# Tuning a minibinder against a Pseudomonas Fis family regulator

The target is a Fis family transcriptional regulator from Pseudomonas, or possibly one domain of it.

Target sequence: MPPGKRELARIERRLMTTLTEACETAKGEIEGFTWLTHAADLNALAETLNVIWVFETQADRKRALVNAKARIFELTALALNEANIDLIPSNLNVRFDSEEECQRTHGGDWNTRLTQSRVSKGG

Starting binder sequence: MRRRRYRIRVAFRVLSGYGSFYFHFTLWAETREEAERIKALLEEVLSRLPGVEVVFIEVVEEEV

The structures and binding effects described here may be plausible, but all are computed rather than measured.

## The binder's second and third strands

Step 1. What does Phe21Trp do to the starting design, our first reference? Phe21, on the binder's second strand, rests against the target's Ala39, Leu114 and Arg118.

Result: The variant is expected to be a stronger binder and becomes the reference. Trp21 gives up Arg118, keeps Ala39 and Leu114, and reaches the target's Thr37, His38, Asn50 and Ile52. The larger indole ring probably covers this part of the target's sheet more fully.

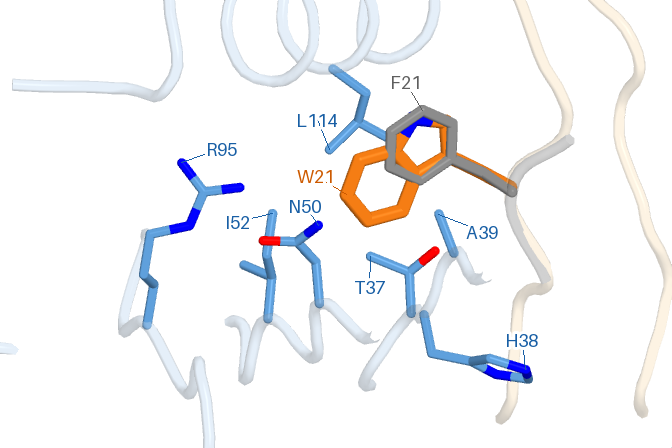
Phe21Trp, with the old side chain in gray, the new one in orange, and target residues including Thr37, His38, Ala39, Asn50, Ile52 and Leu114 in blue. Only one of the repeated predictions is pictured each time, with dashes for its possible hydrogen bonds; the text follows the consensus of the predictions, so the two can differ.

Step 2. How does His24Lys fare on the same strand? The binder's His24 lies among the target's Met16, Leu19, Thr20 and Leu36. It hydrogen-bonds to Thr20, His38 and the Met16 backbone, and its own backbone pairs with that of Leu36.

Result: Computed binding goes down sharply, and the reference stands. The variant cannot be placed reliably on the target. A flexible, charged lysine is probably a poor match for a partly greasy site with closely positioned hydrogen-bond partners.

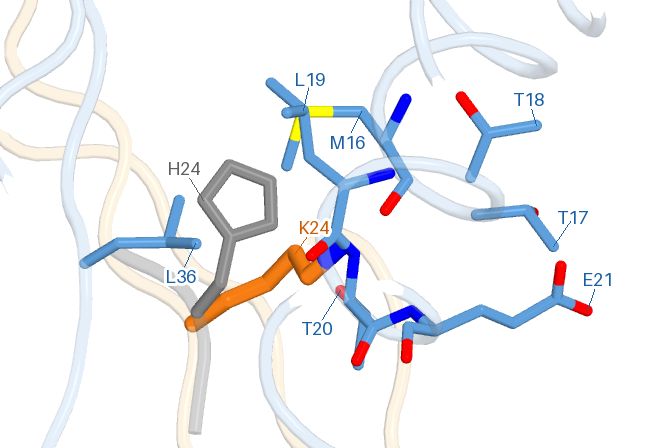
His24Lys, overlaid on the reference pose, with target residues including Met16, Leu19, Thr20 and Leu36.

Step 3. What about His24Asn? Here a neutral amide replaces the binder ring that hydrogen-bonds to the target's Met16, Thr20 and His38.

Result: This is predicted to be very harmful, so His24 stays. Asn24 only grazes the target's Met16, Thr20, Cys23 and Leu36. The binder's Trp21, Phe25 and Thr26 also lose their packing against the target's Asn50, Trp35 and Glu24, respectively. Polarity alone seems insufficient without the ring's shape and reach.

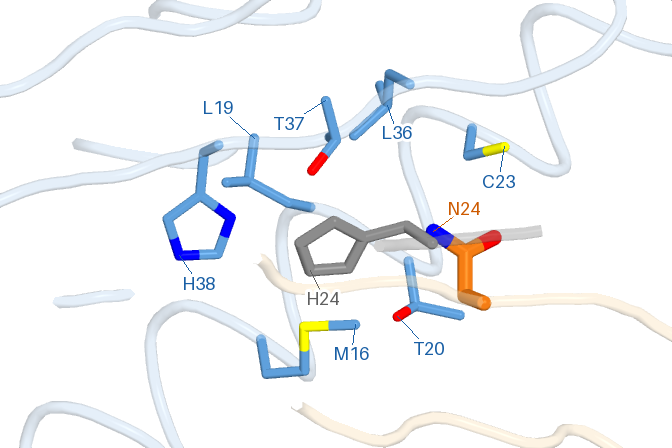
His24Asn among target residues including Met16, Thr20, Cys23, Leu36 and His38.

Step 4. What follows from Phe56Leu on the binder's third strand? Phe56 lies against a target helix at Met16, Thr17 and Thr20.

Result: The variant is expected to be a weaker binder and is set aside. Leu56 makes no lasting contact with the target. Although leucine is hydrophobic, it probably falls short of a helix that the longer, flat ring can reach.

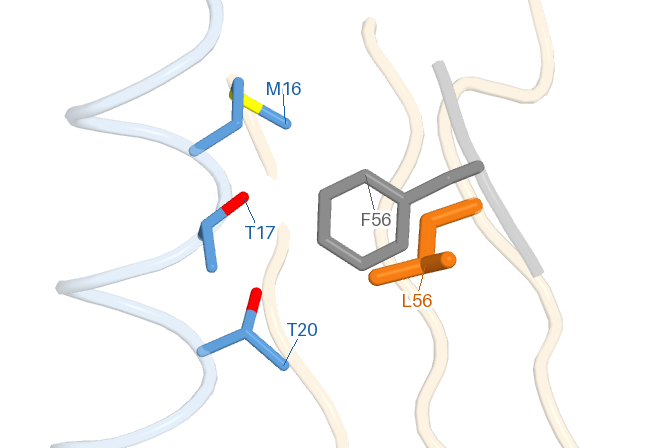
Phe56Leu beside the target's Met16, Thr17 and Thr20.

## Around the target's Glu21, Glu24 and Lys27

Step 5. What is the effect of removing a methyl group with Thr26Ser? Thr26, on the binder's second strand, touches the target's Glu24 and hydrogen-bonds through its backbone to Lys27.

Result: Computed binding goes up, and Ser26 joins Trp21 in the reference. Serine keeps the same contacts, while binder Arg7 loses its salt bridge to target Glu24 and binder Trp28 loses its packing against target Lys27. The contacts do not explain the gain, though a smaller side chain may sit more easily against the helix.

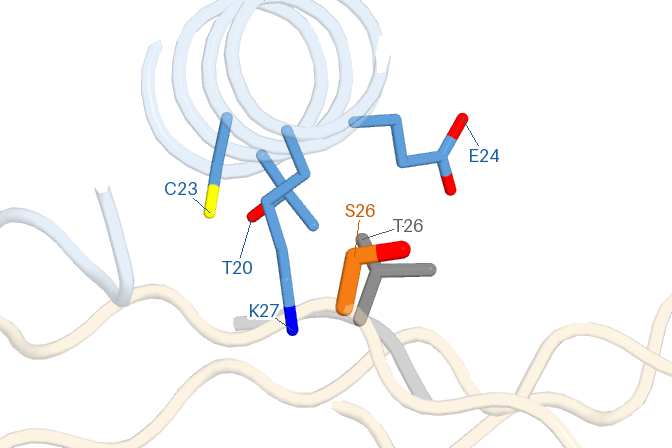
Thr26Ser with the target's Thr20, Cys23, Glu24 and Lys27.

Step 6. What happens when Arg9Asp and Phe25Gln come together? Arg9, on the binder's first strand, forms salt bridges with the target's Glu21 and Glu24. Phe25, on the second, leans on the target's Trp35.

Result: The pair is predicted to be very harmful and is dropped. Asp9 meets target Thr20 and forms no salt bridge, and Gln25 hardly reaches Trp35. Despite some new contacts elsewhere, the binder's backbone hydrogen bonds to target Leu36 and Lys27 disappear. Placing an acid near glutamates is a likely cost, but the substitutions cannot be judged separately.

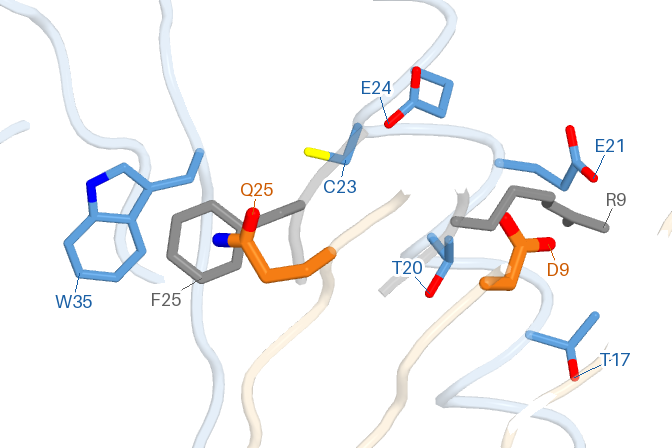
Arg9Asp and Phe25Gln with target residues including Thr20, Glu21, Glu24 and Trp35.

Step 7. How do Arg9Lys and Phe12Met act together on the binder's first strand? Arg9 pairs with the target's Glu21 and Glu24, while Phe12 only brushes its Met16.

Result: Computed binding falls steeply, and neither is kept. Lys9 retains the salt bridge to Glu21 but merely packs against Glu24, and Met12 stays at the margin of Met16. Binder Arg7 regains its bridge to Glu24, while binder Phe25 loses its packing on target Trp35. Arginine's broad charged tip may span the glutamates better than lysine can, although Met12 could share the blame.

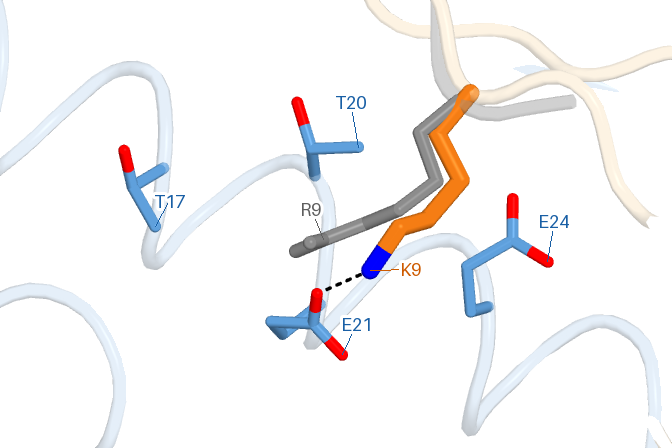
Arg9Lys facing the target's Thr17, Thr20, Glu21 and Glu24.

Step 8. What does an aromatic ring do in Ser26Tyr? The binder's Ser26 sits against the target's Glu24, with a backbone hydrogen bond to Lys27.

Result: The variant is expected to be a much weaker binder, so serine remains. Tyr26 touches Glu24 and Lys27 but loses the hydrogen bond. The binder's Arg7 salt bridge returns, while its Phe25 slips off target Trp35. Alongside step 5, this suggests that bulk here keeps the strand from settling against the target.

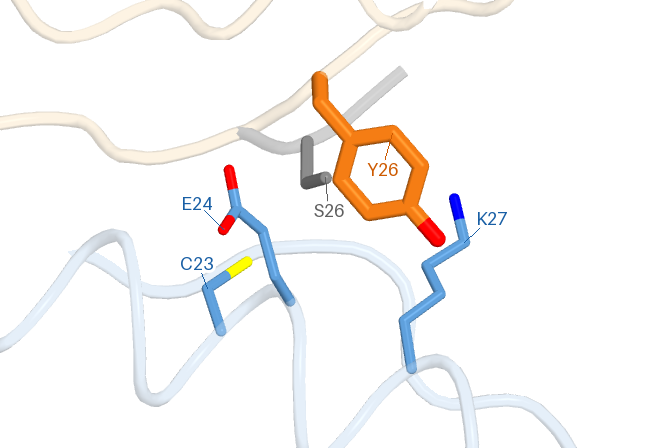
Ser26Tyr next to the target's Cys23, Glu24 and Lys27.

## The binder's loops and first two strands

Step 9. Does Leu49Arg change anything? Leu49 lies in a binder loop and has no persistent contact with the target.

Result: The substitution is predicted to be harmless, but it brings no gain and is not adopted. Arg49 also finds no steady partner on the target, which probably explains why the added charge matters so little.

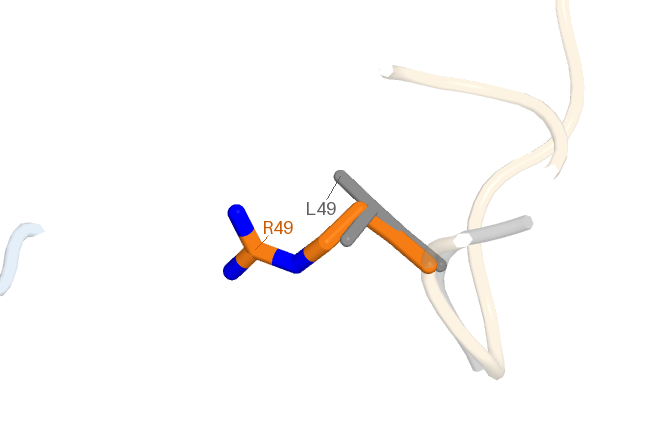
Leu49Arg, with no target residue near enough to be shown.

Step 10. What comes of adding a hydroxyl with Phe25Tyr? The binder's Phe25 rests on Trp35, in a target strand.

Result: Computed binding is essentially unchanged, and the reference keeps Phe25. Tyr25 lies against Trp35 too, and its hydroxyl gains no hydrogen bond to the target. Either ring appears to serve.

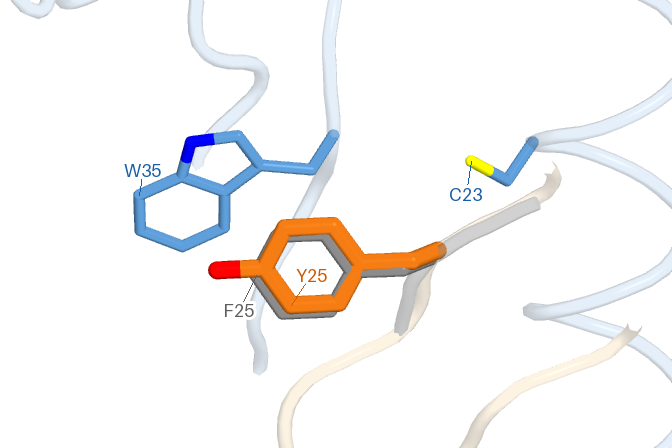
Phe25Tyr beside the target's Cys23 and Trp35.

Step 11. How does the binder respond to Arg9Thr with Ser16Arg? Its Arg9 bridges to the target's Glu21 and Glu24, and its loop residue Ser16 makes glancing contact with target Thr115.

Result: A much weaker binder is expected, and the reference holds. Thr9 loses the salt bridges and just skims target Thr20, while Arg16 hydrogen-bonds to target Asn111. Other contacts shift: binder Ser20 gains a backbone pairing with target Ala40, but the binder's Arg7, Tyr18 and Trp21 each lose some packing. Removing Arg9 is again a plausible cause, and again it is not isolated.

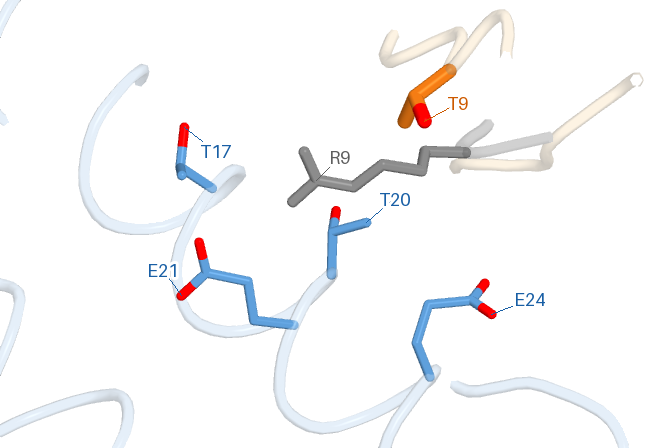
Arg9Thr with the target's Thr17, Thr20, Glu21 and Glu24.

## Around the target's Met16 and His38

Step 12. What do His24Lys and Phe56Leu do in combination? Binder His24 hydrogen-bonds to the target's Met16, Thr20, Leu36 and His38, while binder Phe56 covers Met16, Thr17 and Thr20.

Result: Together they are predicted to be very harmful and are discarded. No trustworthy bound arrangement emerges. Each lowers computed binding alone, and nothing suggests that either compensates for the other.

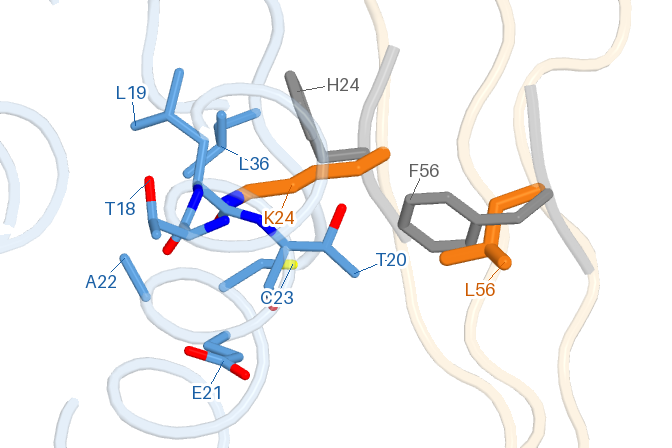
His24Lys and Phe56Leu, superimposed on the reference pose, with target residues including Leu19, Thr20, Cys23 and Leu36.

Step 13. What if Tyr22Pro accompanies His24Lys? Tyr22, on the binder's second strand, touches the target's Glu12, Met16 and His38. It hydrogen-bonds to Glu12 and, through its backbone, to Thr37 and His38. Binder His24 continues the backbone pairing at target Leu36.

Result: Computed binding drops a long way, leaving the reference in place. The variant's position is too uncertain for contacts to be read. Proline lacks the backbone NH used in strand pairing, but His24Lys alone could account for the drop.

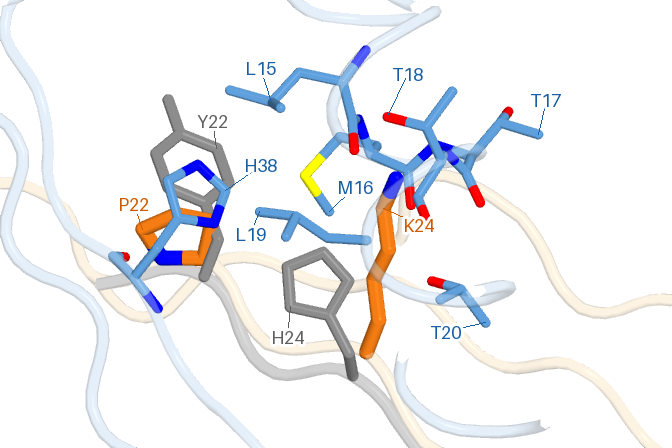
Tyr22Pro and His24Lys, placed on the reference pose, with target residues including Met16, Leu19, Thr20 and His38.

Step 14. How does Ser20Pro play out? Ser20, near the start of the binder's second strand, only lightly touches the target's His38 and Ala39.

Result: This proline is predicted to be harmless, though it is not carried forward. Pro20 makes a backbone hydrogen bond to target Arg118. It is probably tolerated because Ser20 is not paired with the target's strand in the reference.

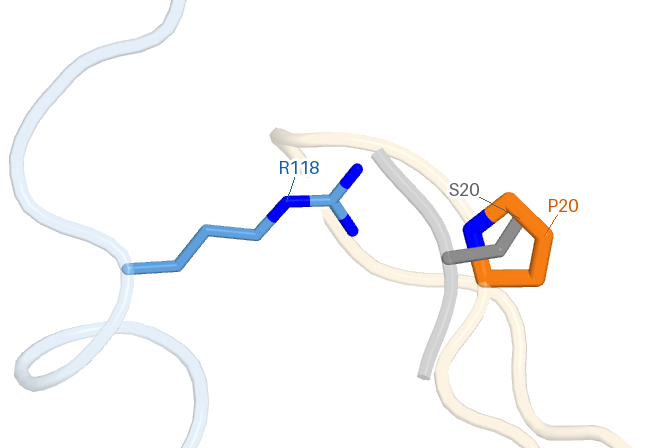
Ser20Pro near the target's Arg118.

Step 15. What does removing a hydroxyl with Tyr22Phe do? The binder's Tyr22 hydrogen-bonds to target Glu12 and sets its ring against Glu12, Met16 and His38.

Result: Computed binding stays about level, and Tyr22 is retained. Phe22 preserves the packing and backbone hydrogen bonds. The bond to Glu12 goes, as does the contact between binder Tyr18 and target Thr115. The hydroxyl seems to add little, perhaps because water can satisfy the glutamate equally well.

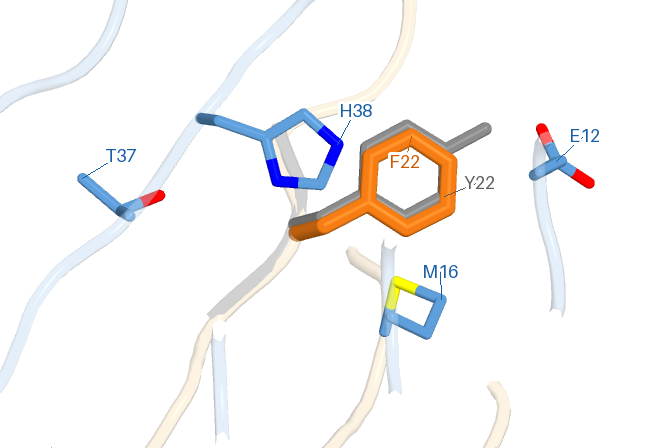
Tyr22Phe with the target's Glu12, Met16, Thr37 and His38.

## Between the target's helix and strand

Step 16. What is the joint effect of Phe25Lys and Val55Tyr? Binder Phe25 lies on target Trp35, and Val55, on the binder's third strand, touches target Met16.

Result: The pair is predicted to be helpful, and both enter the reference. Lys25 still rests on Trp35, as lysine's long chain and positive charge often allow on an aromatic face. Tyr55 keeps Met16 and adds packing and a hydrogen bond with target Glu12. That extra reach is a plausible source of the gain, but neither substitution is tested alone.

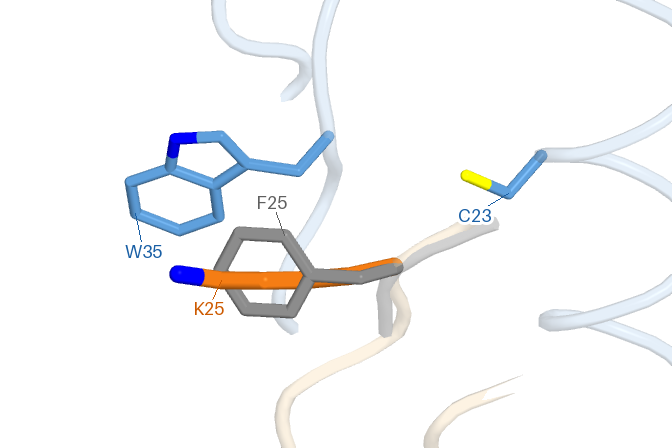
Phe25Lys beside the target's Cys23 and Trp35.

Step 17. Where does Phe56Asn lead? In the current reference, the binder's Phe56 lies across the target's Thr17 and Thr20.

Result: The variant is expected to be a much weaker binder and is rejected. Like leucine in step 4, Asn56 maintains no contact with the target. Both outcomes suggest that this position needs a large hydrophobic surface to meet the helix.

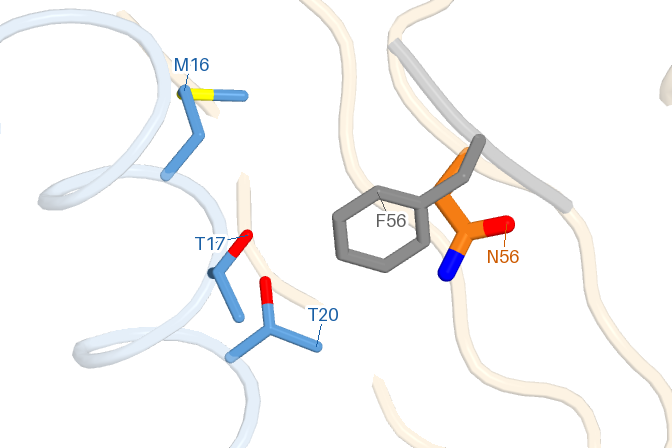
Phe56Asn opposite the target's Met16, Thr17 and Thr20.

Step 18. How does an aliphatic side chain behave in Tyr22Leu? The binder's Tyr22 nestles against the target's Glu12, Met16 and His38, with its hydroxyl bonded to Glu12.

Result: Computed binding goes down, so tyrosine stays. Leu22 touches the same residues and keeps the backbone hydrogen bonds, losing the bond to Glu12. Phenylalanine loses that bond at no apparent cost in step 15, on an earlier reference, so the missing aromatic ring is the likelier cause.

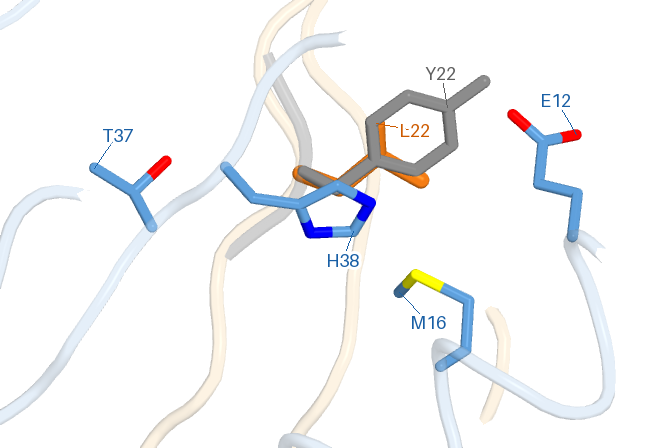
Tyr22Leu among the target's Glu12, Met16, Thr37 and His38.

Step 19. What happens with His24Pro? The binder's His24 links the target's helix, at Met16, Leu19 and Thr20, to its strand, at Leu36 and His38.

Result: The substitution is predicted to be very harmful, and the reference is unchanged. No dependable model of the complex is obtained. Proline removes both the imidazole ring and the backbone NH, so it probably disrupts the side-chain hydrogen bonds and the strand pairing together.

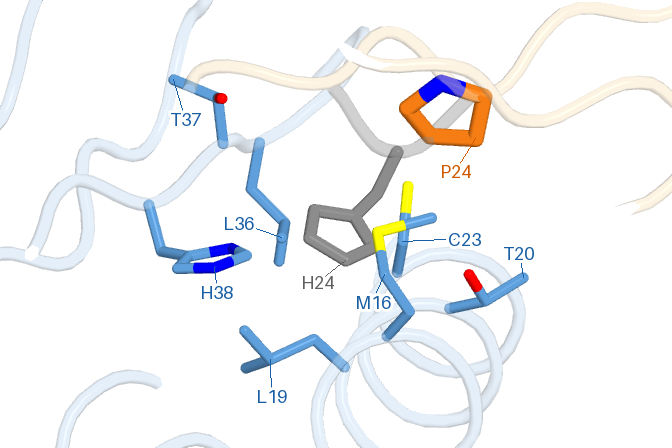
His24Pro, overlaid on the reference pose, with target residues including Met16, Leu19, Thr20, Leu36 and His38.

## The whole interface

The best design is the reference from step 16, carrying Phe21Trp, Phe25Lys, Thr26Ser and Val55Tyr. It is expected to be a much stronger binder than the starting design, and its interface is predicted with confidence.

Final binder sequence: MRRRRYRIRVAFRVLSGYGSWYFHKSLWAETREEAERIKALLEEVLSRLPGVEVYFIEVVEEEV

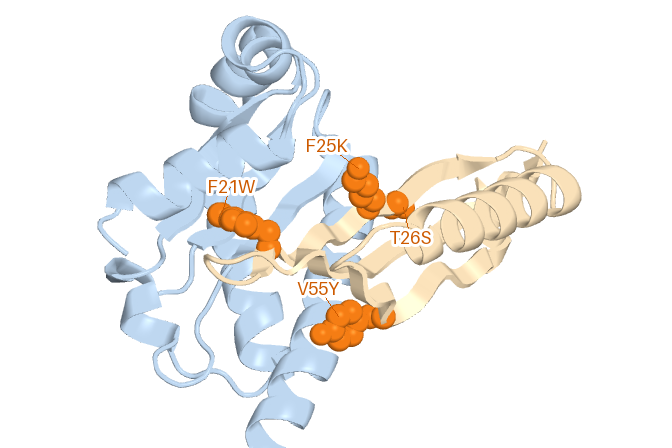
The whole final complex, with the target in pale blue, the binder in pale orange and the side chains that differ from the start as orange spheres.

The predictions favor a binder whose second strand pairs with the target's backbone from Leu36 to His38, while its side chains cover the neighboring helix and sheet. Binder His24 appears central, offering a compact ring that both packs and hydrogen-bonds. Lysine, asparagine and proline there all sharply lower computed binding.

Around it, the predictions favor aromatic binder residues: tryptophan at 21 to reach the target's Asn50 and Ile52, tyrosine or phenylalanine at 22 against Met16 and His38, and phenylalanine at 56 over Thr17 and Thr20. Binder position 26 does best with a small serine. Lys25 and Tyr55 are favored as a pair, facing the target's Trp35 and Glu12, respectively. Binder Arg9 looks worth keeping opposite the target's Glu21 and Glu24, although it is only ever replaced alongside another substitution.

There is some freedom at the margins, where the binder tolerates proline at 20 and arginine at 49. The changes the predictions argue against are replacing His24, trading the rings at 22 or 56 for smaller nonaromatic side chains, adding bulk at 26 and, more tentatively, giving up the arginine at 9.